Scientist: Let's start with the two chains. The target is the Type I restriction enzyme R protein N-terminal domain-containing protein from a Bacteroidota bacterium, possibly just one domain of it.
Target: MKETLYDPVRRRVVVATPEEKVRQGFIHTLLKQGYPLSAIQVEYKVGRGRFDVAVLKQDGSLWLLAECKASSTAAAESQWLRTWAQLRRYAQALPPVHHWVVVWGSHVWCWKADTGQLLEALPPYPA
The binder is a 64-residue minibinder.
Starting binder: QRPLTYEEATRLLARSRRLYNEAVRLYAEDGSADAEDALDTMGRNLFRAMKEYRDARERYRAAQ

Modelled complex:
Amino acid sequence: MKETLYDPVRRRVVVATPEEKVRQGFIHTLLKQGYPLSAIQVEYKVGRGRFDVAVLKQDGSLWLLAECKASSTAAAESQWLRTWAQLRRYAQALPPVHHWVVVWGSHVWCWKADTGQLLEALPPYPA
Amino acid sequence: QRPLTYEEATRLLARSRRLYNEAVRLYAEDGSADAEDALDTMGRNLFRAMKEYRDARERYRAAQ
Repeated sequence: MKETLYDPVRRRVVVATPEEKVRQGFIHTLLKQGYPLSAIQVEYKVGRGRFDVAVLKQDGSLWLLAECKASSTAAAESQWLRTWAQLRRYAQALPPVHHWVVVWGSHVWCWKADTGQLLEALPPYPA
Repeated sequence: QRPLTYEEATRLLARSRRLYNEAVRLYAEDGSADAEDALDTMGRNLFRAMKEYRDARERYRAAQ
């Protein structure tokens, strides 16, 4: 029998793949920090891309966009950081967002989208 | 070669974050090829420190 998890955002039981475990762990982190469940979206489509998790402000604007990774993406290590630098220069191709997040296993990395600064922790929800 | 302890990885991450954030600020002010190279180097160092921290924390938790 496959291991499963309850997904409160989609209100259904899902298969607990390694990535799904990471996504659900991050959702629990957001909820414990007081983020409203209604603000959280999964598999969020934006432009031509899709992000594992999004959090919307009450006015519908994007507070954060997150990618969830179960394993190391060593091949992407240098390319990811170069891509971030390029995106800072050409950010017109990205939707307006306050924070960009990468979740690796149980740890959350959060950048300010406007400056590229890495924060020490997830910010509080701005409601 | 020897894996970092959780304490060592925490300190490395904190230092690497500071150096990366400083390189981000300097690049924003200057925009030169030298500043871009420094930002690239600090970004790679930060990424490695993040991985070391994750791995060290997992080892620490497994040993509790």
Where does it sit?

Colleague: Two binder helices cover a patch rich in aromatic residues. The target's helices supply E77, W80, L81, W84 and R88, its strands supply H107, W109 and W111, and a nearby loop supplies G116, Q117, L118 and E120. The structures and the outcomes we discuss are all computed, not measured, so whether any of these designs binds is unknown.

Scientist: The starting design is the first parent. The first mutant carries N21H and Y53Q. On helix 1, binder N21 touches the target's Q117 and its side chain hydrogen-bonds to the backbone of L118. On helix 2, binder Y53 lies against H107 and W109. What happens?

Colleague: Predicted affinity falls sharply, and the parent stays. The model finds no placement it trusts, so there are no new contacts to read. Y53Q swaps an aromatic ring for a polar chain beside a tryptophan, which may hurt, but the pair can't be split.

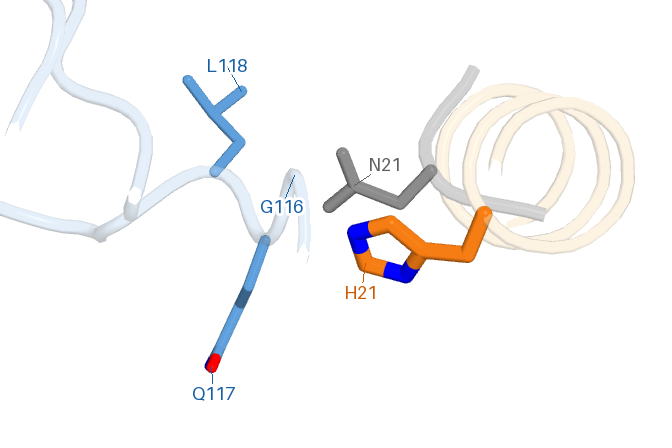
Close-up of the binder edit N21H with the target's G116, Q117 and L118; the old side chain is gray, the new one orange and the target's residues blue. Only one of the repeated predictions is pictured each time, with dashes for its possible hydrogen bonds; some don't hold up in repeat predictions, and the text doesn't count them.

Scientist: Next, Y27Q with M50L. Binder Y27, on helix 1, rests on the target's R88. Binder M50, in the middle of helix 2, reaches W80, W109 and W111.

Colleague: This mutant comes out behind in the prediction, so the parent is unchanged. Again the modelled pose is too uncertain to interpret. Leucine is still greasy but shorter than methionine, so it may fill the space among the tryptophans less well. Y27Q could equally be to blame.

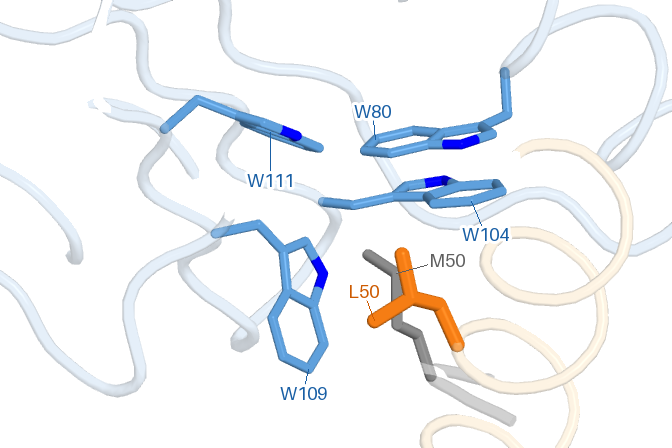
Close-up of the binder edit M50L with the target's W80, W104, W109 and W111.

Scientist: What about R17V plus F47N? Binder R17, on helix 1, contacts the target's L118 and E120, while binder F47, on helix 2, sits on W80 and L81.

Colleague: Predicted affinity is much lower, and the parent holds. No reliable pose comes back. Asparagine is small and polar where the phenylalanine ring met a greasy surface, a likely source of trouble, though R17V also removes a positive charge near acidic E120.

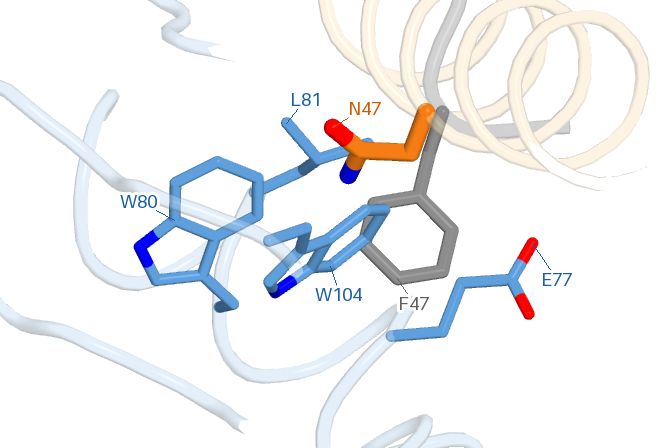
Close-up of the binder edit F47N, laid onto the earlier design's pose, with the target's E77, W80, L81 and W104.

Scientist: Then Y20H and R57L. Binder Y20, on helix 1, touches the target's G116 and L118 and hydrogen-bonds to the backbone of G116. Binder R57, near the end of helix 2, hydrogen-bonds to H107.

Colleague: The pair lowers predicted affinity, and the parent stays put. The new contacts can't be read with any confidence. One plausible cost is that leucine's side chain cannot hydrogen-bond to H107, but Y20H may matter as much.

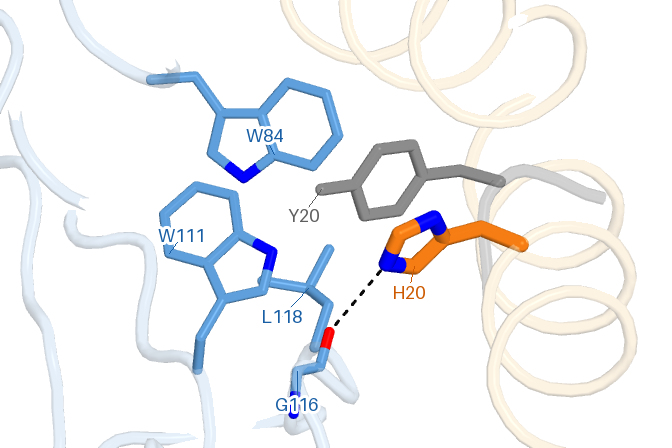
Close-up of the binder edit Y20H with the target's W84, W111, G116 and L118.

Scientist: Position 57 again, alone this time: R57K. The old arginine has that hydrogen bond to the target's H107. Does lysine do the same job?

Colleague: Predicted affinity barely moves, so the parent is kept. K57 still lies against H107, though without the hydrogen bond. Lysine keeps the positive charge and much of the length, which probably explains the small effect.

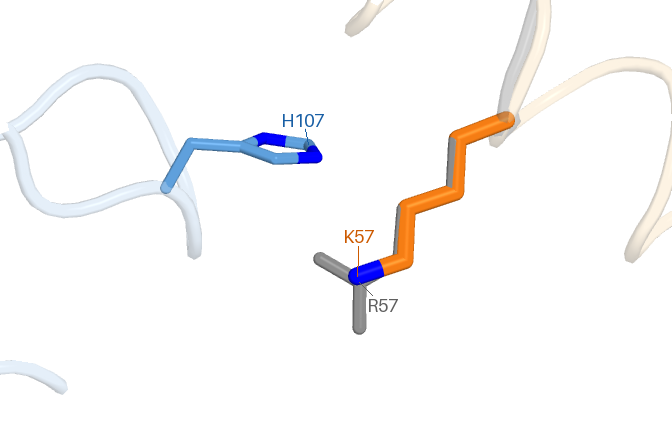
Close-up of the binder edit R57K with the target's H107, the old binder laid onto the new pose.

Scientist: Now R54V, also alone. Binder R54, on helix 2, contacts the target's W104.

Colleague: Predicted affinity rises, and V54 goes into the parent. The valine contacts H107 instead of W104, and binder V24 now meets the target's Q117. A compact, greasy side chain probably suits this spot better than a long, charged one. Since the edit is alone, the gain belongs to it.

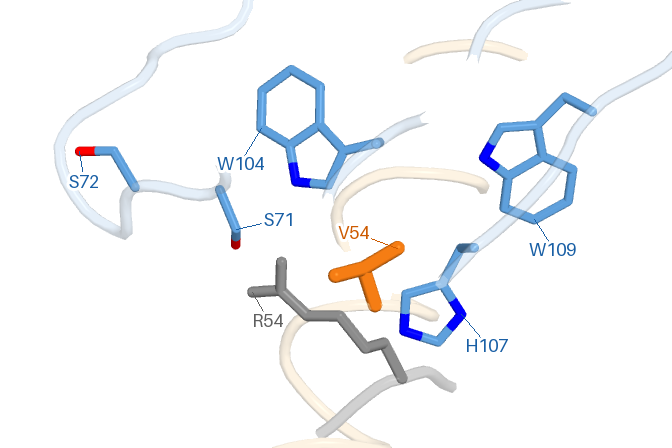
Close-up of the binder edit R54V with the target's S71, S72, W104, H107 and W109.

Scientist: On that new parent, G43V and Y53F come together. Binder G43, on helix 2, only grazes the target's W84. Binder Y53 lies against H107 and W109.

Colleague: The mutant comes out ahead in the prediction, and both edits are carried forward. V43 now makes firm contact with W84, and F53 stays on W109. Elsewhere, binder R44 gains a salt bridge with the target's E77, while binder D40 loses one with R88. Phenylalanine keeps the aromatic ring without the polar hydroxyl, which may suit W109, but the two edits share the credit.

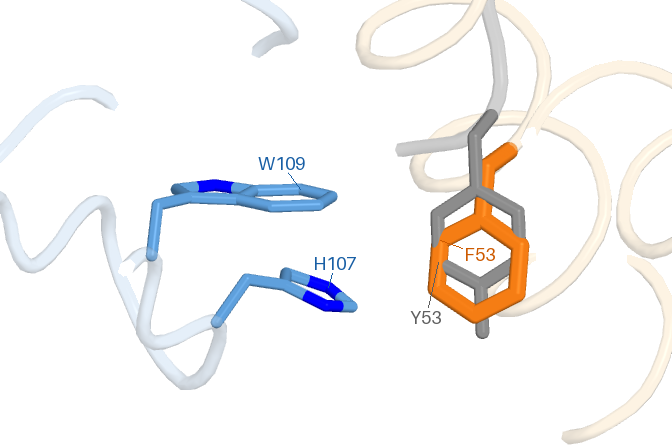
Close-up of the binder edit Y53F with the target's H107 and W109.

Scientist: With V43, F53 and V54 in the parent, R17K is next. Binder R17 touches the target's L118 and E120 and forms a salt bridge with E120. Is any positive charge enough?

Colleague: Apparently not: predicted affinity falls, and the parent keeps R17. K17 still meets L118 but loses E120, and that missing ionic contact is a likely cost. Binder R44 also lets go of the target's E77, so the damage may not be purely local.

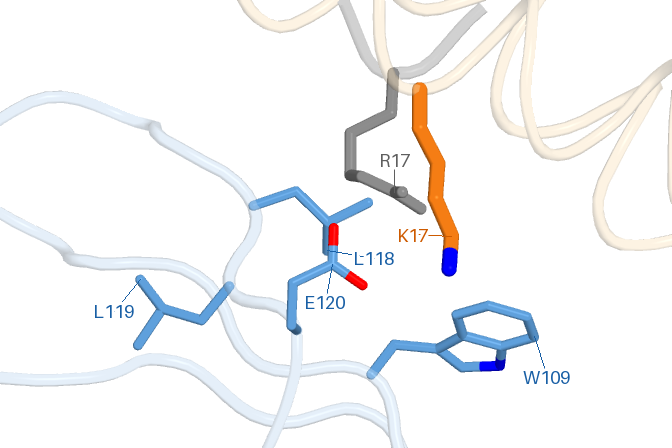
Close-up of the binder edit R17K with the target's W109, L118, L119 and E120.

Scientist: Y20A and F53M, then. In this parent, binder Y20 touches the target's W84, W111 and L118, and hydrogen-bonds to W111 and to the backbone of G116. Binder F53 lies on W109.

Colleague: Predicted affinity drops by a wide margin, and the parent is untouched. The model offers no dependable pose. Alanine has neither the ring nor the hydroxyl of tyrosine, so most of what Y20 provides is probably gone. How much F53M adds is unclear.

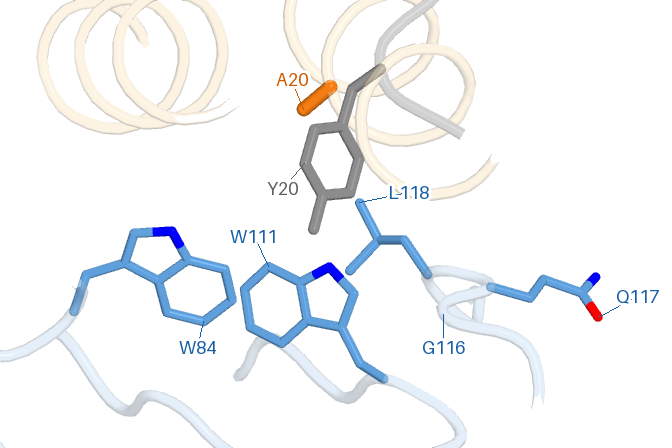
Close-up of the binder edit Y20A with the target's W84, W111, G116, Q117 and L118.

Scientist: And N21R with F47V? Binder N21 touches the target's Q117, its own backbone hydrogen-bonds to Q117, and its side chain hydrogen-bonds to the backbone of L118. Binder F47 covers W80, L81 and W84.

Colleague: It lands far behind in the prediction, and neither edit is kept. The new contacts are too uncertain to describe. Valine is greasy but much smaller than phenylalanine, so it probably covers less of the tryptophan surface. N21R may do harm too.

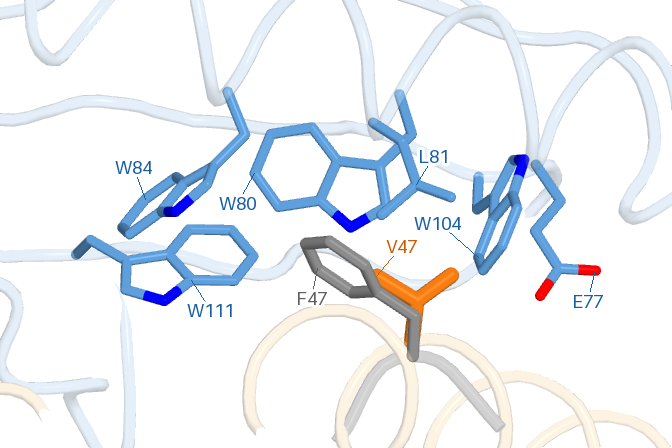
Close-up of the binder edit F47V with the target's E77, W80, L81, W84, W104 and W111.

Scientist: Maybe leucine is a gentler change there. This mutant has V43A and F47L. Binder V43 leans on the target's W84, and F47 on W80, L81 and W84.

Colleague: Predicted affinity is lower here too, so the parent remains. L47 keeps only W80, and A43 has no lasting contact with the target. Binder Y20 also loses its hydrogen bond to W111. Both new side chains are smaller, so the likely cost is lost cover over W84, and the two can't be separated.

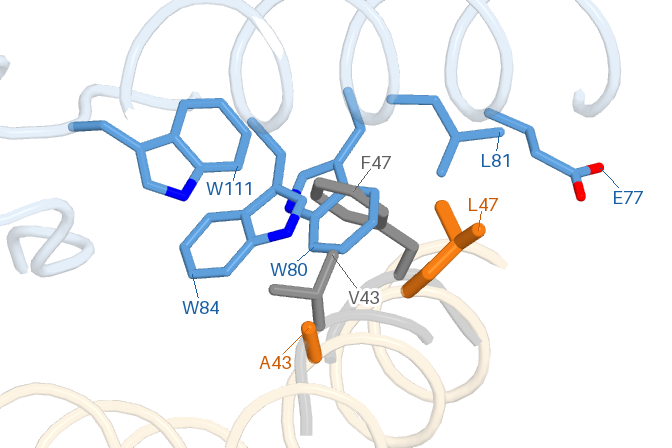
Close-up of the binder edits F47L and V43A with the target's E77, W80, L81, W84 and W111.

Scientist: L13V and M50Q come next. Binder L13, on helix 1, touches the target's W109. Binder M50 now reaches W80, W109, W111 and L118.

Colleague: The prediction puts this mutant behind, and the parent stands. The whole binder shifts. Q50 hydrogen-bonds to H107 and touches W109 but gives up W80, W111 and L118, while V13 loses its steady contact. Polar glutamine probably suits the tryptophan cluster less well than methionine, with L13V as a possible accomplice.

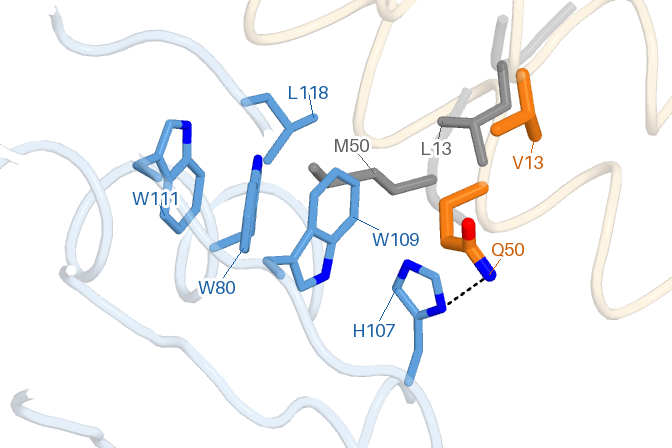
Close-up of the binder edits M50Q and L13V with the target's W80, H107, W109, W111 and L118.

Scientist: What if position 13 gets bigger instead? L13F is a single edit, replacing the leucine that touches the target's W109.

Colleague: Predicted affinity falls, and L13 stays in the parent. F13 actually touches more, both H107 and W109. But the pose shifts: binder F47 loses L81 and W84, and M50 loses W80. The bulkier ring may push the helices away from better contacts.

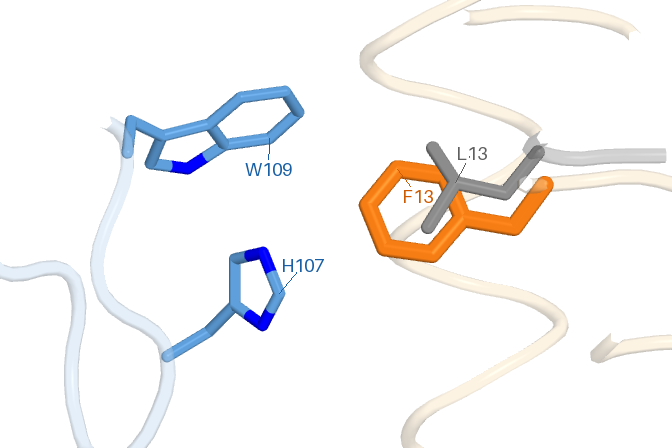
Close-up of the binder edit L13F with the target's H107 and W109.

Scientist: Now N21F and V54Q. Binder N21 has its contact and backbone hydrogen bond with the target's Q117, plus the side-chain hydrogen bond to the backbone of L118. Binder V54 touches H107.

Colleague: A large drop in predicted affinity, and the parent is unchanged. No trustworthy pose emerges. Phenylalanine's side chain can't make the hydrogen bond that asparagine's does, a plausible loss, but V54Q also puts a polar group where valine did well.

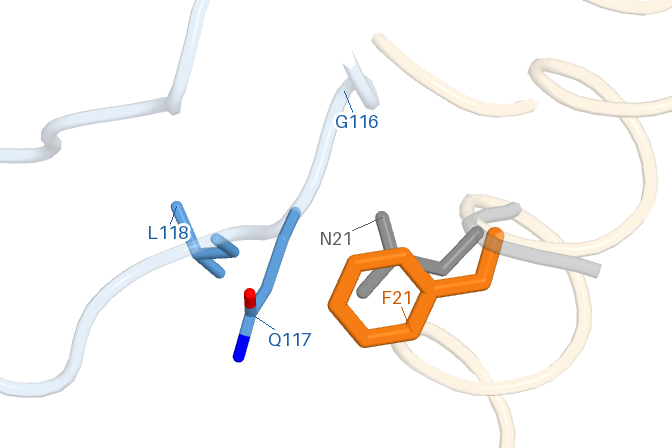
Close-up of the binder edit N21F with the target's G116, Q117 and L118.

Scientist: E36Y looks different, because binder E36, on helix 2, has no steady contact with the target in this parent. Does a tyrosine find something?

Colleague: Hardly. Predicted affinity stays about level, and the parent keeps E36. Y36 just brushes the target's R88, so there is probably little gained and little lost.

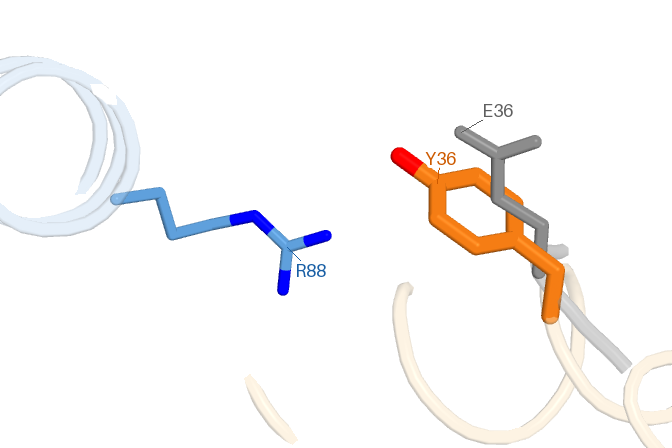
Close-up of the binder edit E36Y with the target's R88.

Scientist: Next, V43G and R57D. Binder V43 rests on the target's W84, and binder R57 lies against H107. One edit removes a side chain, and the other reverses a charge.

Colleague: The mutant comes out ahead in the prediction, and both edits enter the parent. D57 stays against H107 and adds a hydrogen bond. G43 only skims W84, but binder D40 now hydrogen-bonds to W84 and E36 forms a salt bridge with R88. Binder L13 loses W109. An acid beside a histidine is a favorable pairing, which may help, though V43G could contribute.

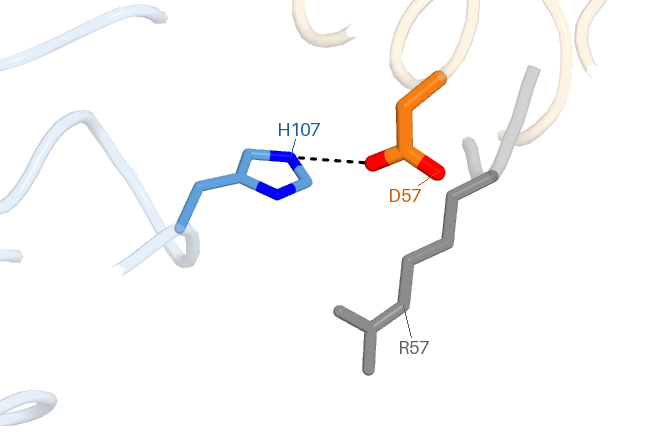
Close-up of the binder edit R57D with the target's H107.

Scientist: So where does the parent end up?

Colleague: This last mutant is the overall best, with a predicted affinity far above the start's. It differs from the start by Y53F, R54V and R57D, since position 43 is glycine again.
Final binder: QRPLTYEEATRLLARSRRLYNEAVRLYAEDGSADAEDALDTMGRNLFRAMKEFVDADERYRAAQ

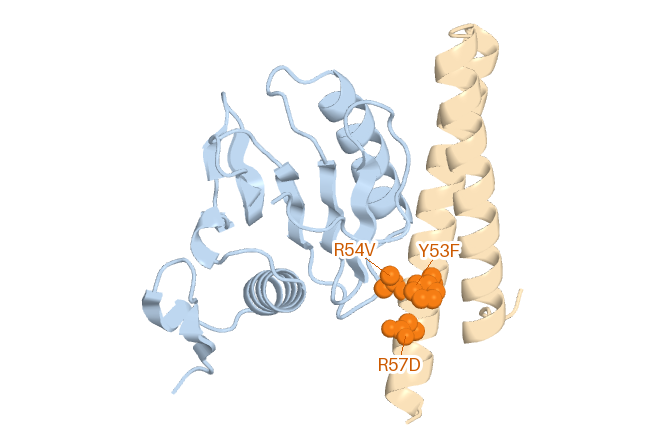
The whole final complex, with the target in pale blue, the binder in pale orange and the side chains that differ from the start as orange spheres.

Scientist: What does this target want from a binder?

Colleague: The predictions favor broad, greasy cover over the target's tryptophans. On the binder, that means phenylalanine at 47, where asparagine, valine and leucine all sit in mutants that fall behind, and methionine at 50, where leucine and glutamine do too. Each of those came with a partner edit, so the evidence is suggestive. Position 53 seems to want an aromatic ring, again judged only from pairs.

Scientist: And the loop around the target's L118?

Colleague: There the predictions favor Y20 and N21, which combine contact with hydrogen bonds to the loop's backbone. Every replacement tried falls behind, always in a pair. R17 has firmer support: lysine alone loses E120 and predicted affinity.

Scientist: That leaves the positions near H107, and the ones to leave alone.

Colleague: Valine at 54 is a clear gain by itself. At 57, aspartate looks promising beside H107, but it arrived with V43G, and lysine matched arginine. Position 43 gives no clear rule, since valine and glycine each arrive in a mutant that gains. Leucine at 13 beats phenylalanine in the prediction, even though phenylalanine touches more. So avoid polar or undersized side chains facing the tryptophans, avoid bulk that shifts the helices, and don't judge an edit by its own contacts alone.